Student: The target is a histidine phosphatase family protein from Chloroflexota.

Target sequence: MKLIFIRHAQSMANAAGKWQGRGETELSELGRQQAEKLRERFAAEGFEPTHVYSSPMIRTSETARIATAAWNYPITPMDDLIEIDVGVFSGKNWEEVQAQYPEAARLYHETRNWDHVPEAEPMADRRVRAERAINQLIADHSNEDKLLAFTHGGIIHYLFAALMGVDRLWGMPVGNTAMFDFDLDVERWHHSDSTLLNTNLWRINRLNDSSHLD

Starting binder: GDDDELDKYVQAHTINPPPDEDHVKLYIEVNVWDFKLDKIEEMKKLLKDLGAKAEFDPEDDKINLSFPKPVKKDEVDDYVKKVKEVVKKVR

In silico complex, binder last:
């Protein structure tokens, strides 16, 4: 199975330097161009998915709608793909967060640990829903399927950790409309034998690939 | 060279607003993923002195630059170079 995660295009909140989390803002003018460039990239590569999933959040579903406009496939909403809840940081820029929540801002900056941010989604719950999303996609598809899954910058780190089967939350850049492209074998996904070592079954093809924006 | 190393920090995007074919809307993203907050604030100040609106996006660890007025197409590289010099100075 091919699985491509895609971060939404630039939102108005991104352009304004504001935390979003579960808050909703529209795509910026640049964000609409980014989504159109992604559509053009799919055409230039001759790529066509079999299935399209999206976070139901407006910035992500609108990115998916623009990027997949050449096709008549339904965009299936998937709640486990929504952004992390950033709690009290939502709707604020960094100066406002530092002024209103100085200790939480300091601890977040020093440790990147969200569990110090009031009302934020617990990091453990993020892992659980990311694993549930990966397991659901694998359970619902065959090896011939080609999936696009439109999601967010925060949750992508947990989706990647779930795909790699690792406890460490590796930090990586996640650009707007960036592609995270994997091949995996759905029939062998739960095996614990020598097939784990077969790099023909488990492939990382692209990480944070936004070269259509160059 | 030093400018090639700075390409990983600085990305420019243009939108061609009709009717003026000689001018573009210029957007520049500065990657600050490995910068400390005091360096990010210093960089924002220097970038604003170039005539840009500069906003730190803490979700992406980027400074997003926009220019209030469209810029000449043949000046885009000069703006990118000035932004790279700010990154080099603060780094």
């Amino acid at each position: 199975m091919k699985l491509i995660f895609i971060r939404h295009a630039q939102s108005m909140a991104n352009a304004a330097g504001k935390w979003q989390g579960r808050g909703e803002t529209e795509l910026s003018e640049l964000g609409r161009q980014q989504a159109e460039k992604l559509r053009e990239r799919f055409a230039a590569e001759g790529f066509e998915p079999t299935h399209v999933y999206s976070s139901p959040m407006i910035r992500t579903s609108e990115t998916a709608r623009i990027a997949t406009a050449a096709w008549n496939y339904p965009i299936t909403p998937m709640d486990d793909l929504i952004e992390i809840d950033v709690g009290v940081f939502s709707g604020k820029n960094w100066e406002e967060v530092q002024a209103q929540y100085p200790e939480a801002a300091r601890l977040y900056h020093e440790t990147r640990n969200w569990d110090h941010v009031p009302e934020a989604e617990p990091m453990a719950d993020r892992r659980v829903r990311a694993e549930r999303a990966i397991n659901q996609l694998i359970a619902d598809h065959s090896n011939e399927d080609k999936l696009l899954a439109f999601t967010h910058g925060g949750i992508i780190h947990y989706l990647f950790a779930a795909l790699m089967g690792v406890d460490r939350l590796w930090g990586m850049p996640v650009g707007n409309t960036a592609m995270f492209d994997f091949d995996l074998d759905v029939e062998r996904w739960h095996h614990s034998d020598s097939t784990l070592l077969n790099t023909n079954l488990w492939r990382i093809n692209r990480l944070n690939d936004s070269s259509h924006l160059d | 060279g030093d400018d090639d190393e700075l390409d990983k920090y600085v990305q420019a995007h243009t939108i061609n607003p009709p009717p003026d074919e000689d001018h573009v809307k210029l957007y520049i993203e500065v990657n600050v993923w490995d910068f400390k907050l005091d360096k990010i604030e210093e960089m924002k100040k220097l970038l604003k002195d170039l005539g840009a609106k500069a906003e730190f996006d803490p979700e992406d660890d980027k400074i997003n630059l926009s220019f209030p007025k469209p810029v000449k197409k043949d000046e885009v590289d000069d703006y990118v170079k000035k932004v790279k010099e700010v990154v080099k100075k603060v780094r």

Tutor: The structures and outcomes discussed here are all computed, so they are plausible but unverified predictions.

Student: I'm thinking about E29N+D60E for the binder. Is it worth it?

Tutor: Probably not; binding is predicted to fall. Binder position 29 is marginal to the interface either way. In a loop, Glu60 keeps the salt bridge that Asp60 makes with target Arg7 and adds a hydrogen bond to the backbone of target Asn176. These contacts don't explain the loss, and the starting design remains the incumbent.

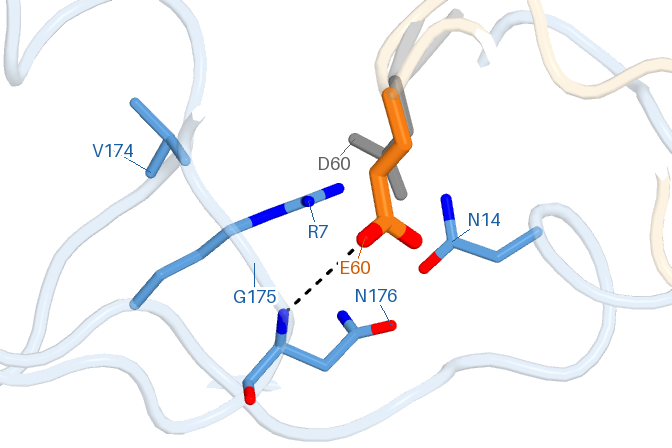
D60E near target Arg7 and Asn176, with the old side chain gray, the new one orange and target residues blue. Here and below, any dashes link polar atoms that lie close in one sampled model; the text goes by what most predictions agree on, which may be fewer bonds.

Student: Is binding diminished in the I15F+E29D variant?

Tutor: Yes, it is predicted to be. Ile15, on the binder's first strand, rests against target Glu29 and Gln33. The larger Phe lies against target Leu30, Gln33 and Lys37 instead, while Asp29 makes no lasting contact. Binder His13 trades target Leu30 for Leu213, and hydrogen bonds vanish between binder Thr14's backbone and target Gln33, and between binder Tyr27 and target Glu29. The ring may displace the strand. Neither edit is kept.

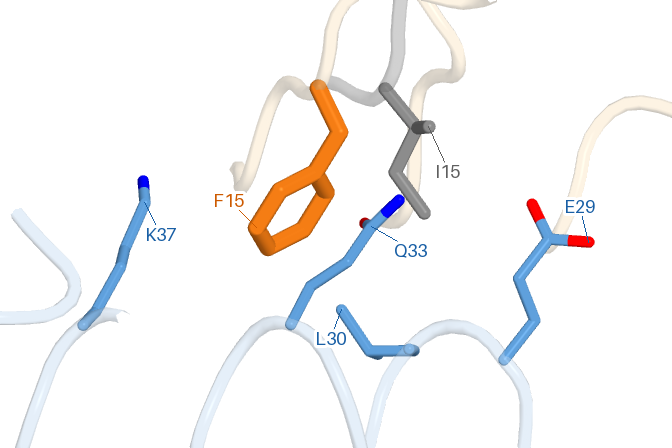
I15F with target Glu29, Leu30, Gln33 and Lys37.

Student: Does Q11R+V83A leave binding intact?

Tutor: Yes, and it is predicted to improve it. On the first strand, Gln11 has no stable partner, whereas the long, positive Arg forms a salt bridge with target Asp214 and a hydrogen bond with Ser210. Binder His13 also gains contact with target Leu213. Binder position 83, in a helix, stays off the interface, so Arg11 is the likelier cause. This variant becomes the incumbent.

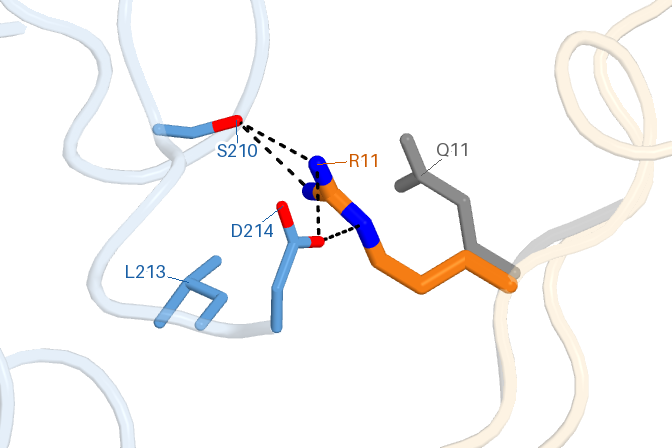
Q11R with target Ser210, Leu213 and Asp214.

Student: Would I15N+F56N be worth making?

Tutor: Probably not; weaker binding is predicted. Asn15 only grazes target Gln33, and binder Thr14 loses its backbone hydrogen bond. On the third strand, Phe56 lies against target Trp94, which Asn56 hardly reaches. Binder Pro58 and Glu59 pick up contacts with target Gly17, Lys18 and Gln20, but these apparently cannot make up for the lost hydrophobic packing. The incumbent stays.

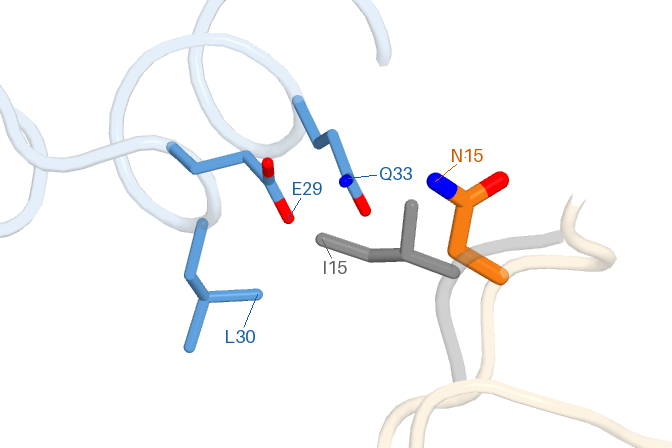
I15N with target Glu29, Leu30 and Gln33.

Student: Does P19G+E55V+R91L diminish binding?

Tutor: No; the prediction is that it is enhanced. Binder loop positions 19 and 91 are off the interface before and after. On the third strand, Val55 sits against target Ala16 as Glu55 does, and a nonpolar side chain may suit that methyl group better. Binder Arg11 also settles against target Leu213. No single edit can take the credit, and all three enter the incumbent.

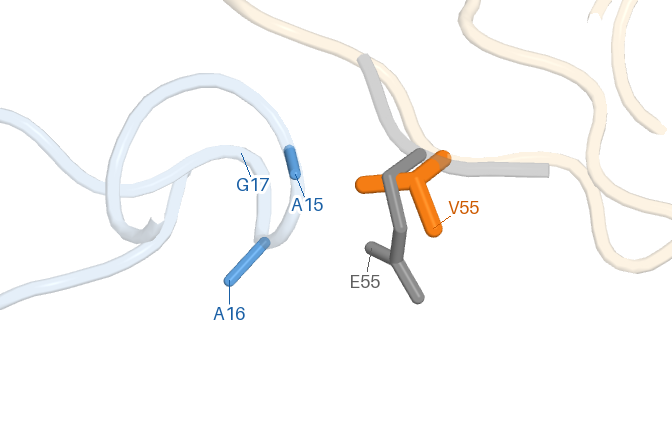
E55V with target Ala15, Ala16 and Gly17.

Student: Is binding still intact with R11L+P58A?

Tutor: Yes, it is predicted to be essentially untouched. Leu11 gives up the bonds to target Ser210 and Asp214 but keeps hydrophobic contact with Leu213. In the loop, Ala58 meets target Trp19 and Trp94 just as Pro58 does. Binder Ile15 gains contact with target Leu30, and binder Glu59 loses its salt bridge to target Arg7. Either those polar bonds are dispensable or the changes offset each other. The incumbent is unchanged.

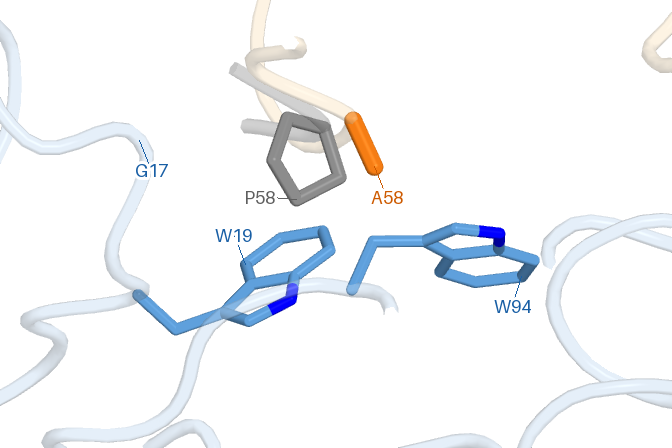
P58A with target Gly17, Trp19 and Trp94.

Student: What about R11Q+F56Y? Is that worthwhile?

Tutor: Probably not; binding is expected to drop. Gln11 loses target Ser210, Leu213 and Asp214, while Tyr56 still lies against target Trp94. Set beside the Leu11 variant, this hints that covering Leu213 matters, although the tyrosine's hydroxyl could also carry a cost. Both edits are dropped.

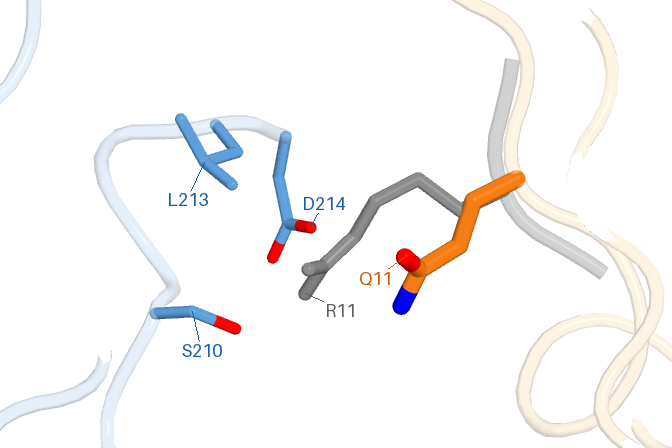
R11Q with target Ser210, Leu213 and Asp214.

Student: Is binding diminished by K36T+E59S?

Tutor: No, it is predicted to be undiminished, with no real gain either. Binder loop position 36 has no lasting partner in either form. Ser59 keeps contact with target Trp19 and gives up both the salt bridge to Arg7 and the closeness to negatively charged Glu83, so a lost attraction and a lost repulsion may cancel. Binder Asp57 also gains a hydrogen bond to target Asn14. The incumbent stands.

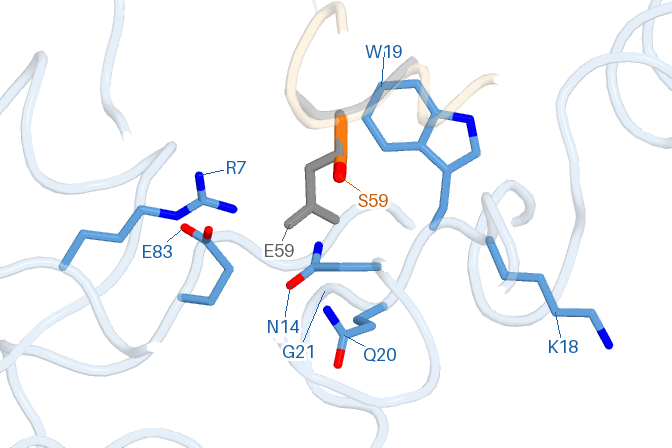
E59S with target Arg7, Trp19 and Glu83.

Student: Does I15K+Y27K leave binding intact?

Tutor: No, it is predicted to impair it severely. Lys15 forms a salt bridge with target Glu29, but binder Lys25 loses its own, so the pairing merely moves. Binder Thr14's backbone hydrogen bond goes too. On the second strand, Lys27 still touches target Leu30, though a flexible, charged chain probably covers a leucine less well than Tyr does. Neither edit is kept.

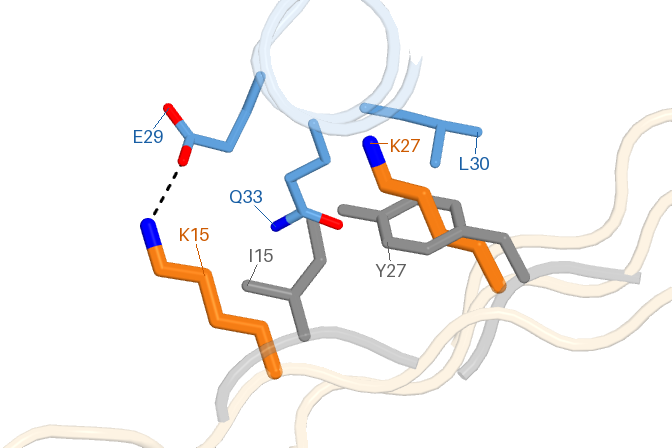
I15K+Y27K with target Glu29, Leu30 and Gln33.

Student: I'm considering D57S+P58A. Is it worth it?

Tutor: Probably, yes. A gain in binding is predicted. At the end of the third strand, Asp57 skims target Asn14 and Gly17, and Ser57 skims only Gly17. Ala58 retains both target tryptophans, and binder Glu59 again loses Arg7. No new contact explains the gain. Shedding a charge with no partner might help, but P58A's earlier trial included R11L, so neither edit is isolated. Both join the incumbent.

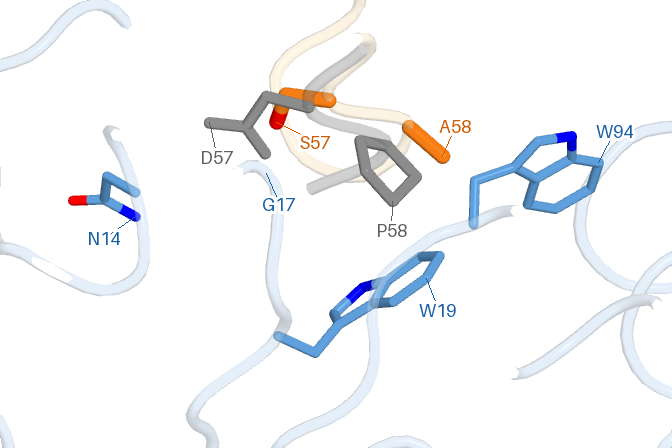
D57S+P58A with target Asn14, Gly17, Trp19 and Trp94.

Student: Is binding diminished in the L37V+K44R+F56M variant?

Tutor: Yes, sharply, according to the prediction. Leu37, on the binder's second helix, spans target Trp94 and His109, but the shorter Val reaches only His109. Met56 leaves Trp94 as well, just brushing target Gly17. Further along that helix, Arg44 fails to keep Lys44's salt bridge with target Glu95. Uncovering the large indole ring of Trp94 is a plausible cause, alongside the lost charge pair. The incumbent stays.

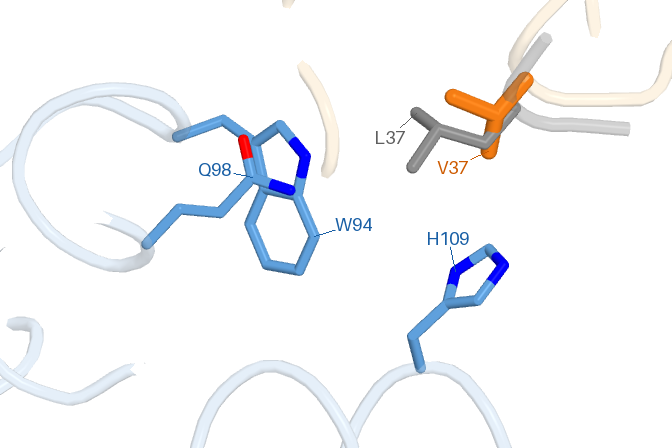
L37V with target Trp94, Gln98 and His109.

Student: Does binding hold up with I15V+K25L+D61E?

Tutor: No, it is predicted to suffer. Val15 keeps Ile15's partners, target Glu29 and Gln33, and Glu61, on the fourth strand, keeps Asp61's salt bridge with target Arg112. The visible loss is on the second strand, where uncharged Leu25 cannot replace Lys25's salt bridge to target Glu29. That is the leading suspect, though the conservative edits may contribute. None is kept.

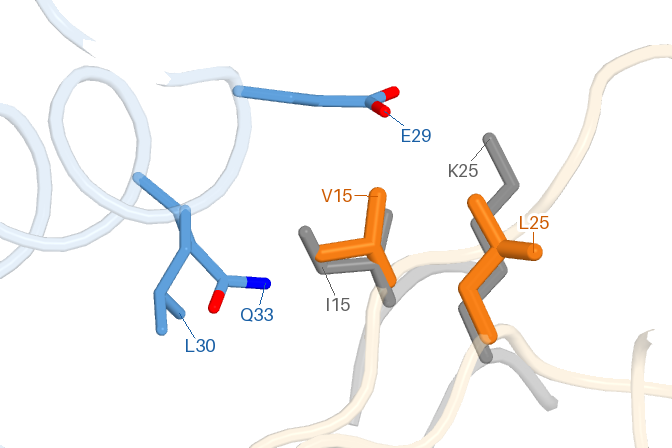
I15V+K25L with target Glu29, Leu30 and Gln33.

Student: Is I15H+W33M worth trying?

Tutor: Probably not; a steep fall in binding is predicted. His15 hydrogen-bonds to target Gln33 but leaves Glu29. Binder Thr14 loses its backbone hydrogen bond, Lys25 its salt bridge and Arg11 its contact with target Leu213. In a loop, the broad ring of binder Trp33 covers target Gly171, Met172 and Pro173, whereas slender Met reaches only Pro173. Separate patches seem to weaken together, and the incumbent remains.

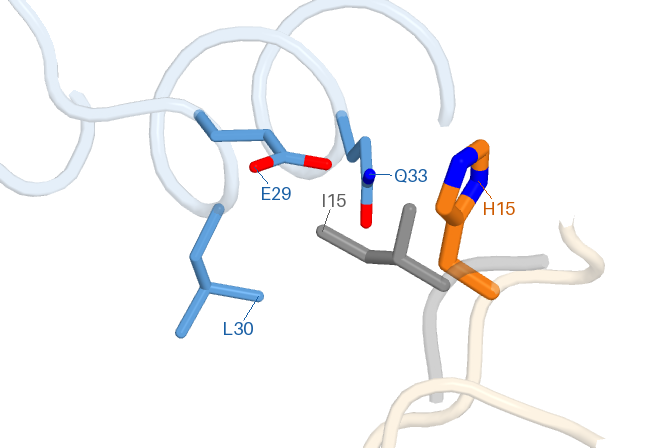
I15H with target Glu29, Leu30 and Gln33.

Student: Does R11P+E59D diminish binding?

Tutor: Yes, the modelled binding is greatly diminished. Pro11 loses all of Arg11's contacts and, lacking a backbone NH, may also distort the strand. Asp59 stays against target Trp19 and no longer sits close to Glu83, which looks harmless. Proline is therefore the likelier cause. Both edits are discarded.

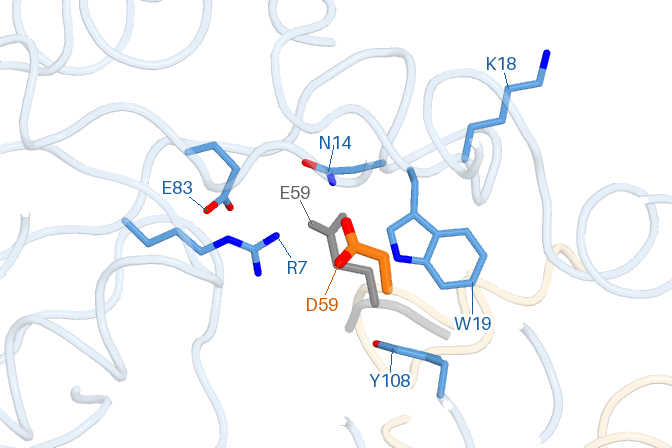
E59D with target Arg7, Trp19 and Glu83.

Student: Does H13I+A58F leave binding intact?

Tutor: No, it is expected to weaken it. On the first strand, Ile13 keeps His13's contact with target Leu30 but loses Leu213. Phe58 adds target Tyr108 and Arg112 to the tryptophans that Ala58 touches. Yet binder Thr14's hydrogen bond disappears, as does the one from binder Asn64 to the backbone of target Asn14. The bulky ring may push the binder out of position, though Ile13 could share the blame. The incumbent is unchanged.

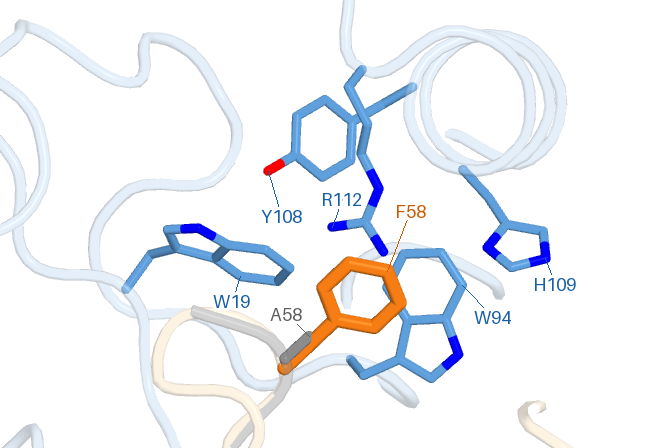
A58F with target Trp19, Trp94, Tyr108 and Arg112.

Student: Would K25R+L37A+D60Y be worth it?

Tutor: Probably not; binding is predicted to fall a long way. Arg25 preserves the salt bridge with target Glu29, but little Ala37 loses target Trp94 and scarcely reaches His109. Tyr60 lies against target Arg7 and hydrogen-bonds to it without Asp60's compensating charge, while binder Lys62 comes near that same positive residue. Lost packing and poorer charge balance probably both contribute. None of these edits is kept.

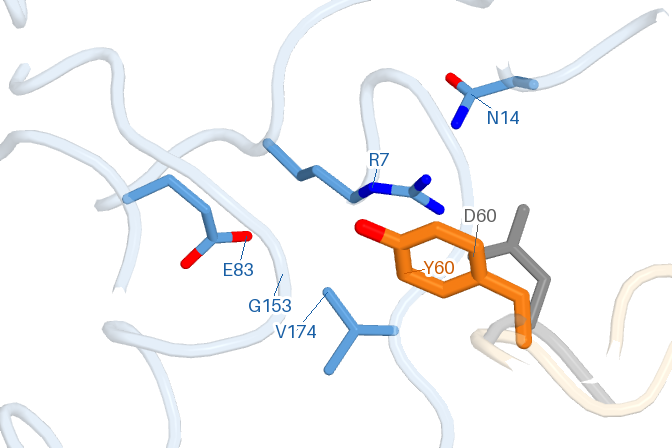
D60Y with target Arg7, Asn14 and Glu83.

Student: Which design is best overall, and what does this target want?

Tutor: The best carries Q11R, P19G, E55V, D57S, P58A, V83A and R91L. It is predicted to bind far better than the start, and its interface is modelled with confidence.

Final binder: GDDDELDKYVRAHTINPPGDEDHVKLYIEVNVWDFKLDKIEEMKKLLKDLGAKAVFSAEDDKINLSFPKPVKKDEVDDYVKKAKEVVKKVL

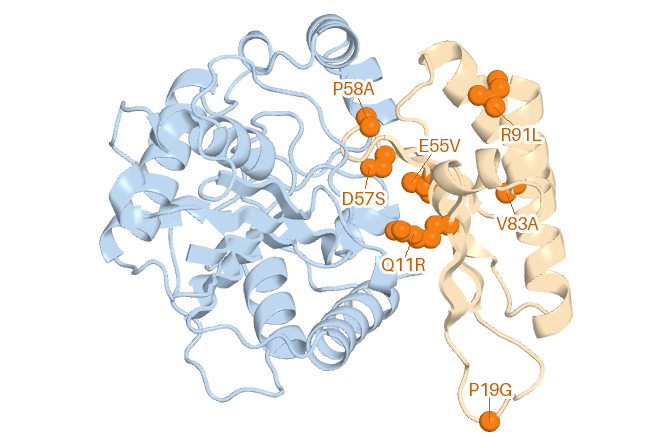
The whole final complex, with the target pale blue, the binder pale orange and side chains that differ from the start as orange spheres.

Tutor: The predictions favor broad hydrophobic coverage, though every trial combines edits, so each preference is an inference. Binder Leu37 and Phe56 cover target Trp94, Trp33 covers target Gly171 to Pro173, and Tyr27 and His13 meet target Leu30. Ile15 fits against target Glu29 and Gln33 and appears to support binder Thr14's backbone hydrogen bond. Position 11 seems to need a side chain that reaches target Leu213, with Arg also pairing with Asp214. Small residues suit binder positions 57 and 58, and Val suits 55.

Around this packing, the predictions favor matched charges: binder Lys25 with target Glu29, Lys44 with Glu95, Asp60 with Arg7 and Asp61 with Arg112. Binder Glu59's charge looks dispensable. They disfavor proline at binder position 11, polar or bulky residues at 15, smaller side chains at 33, 37 or 56, and added contacts that come at the cost of existing hydrogen bonds and salt bridges.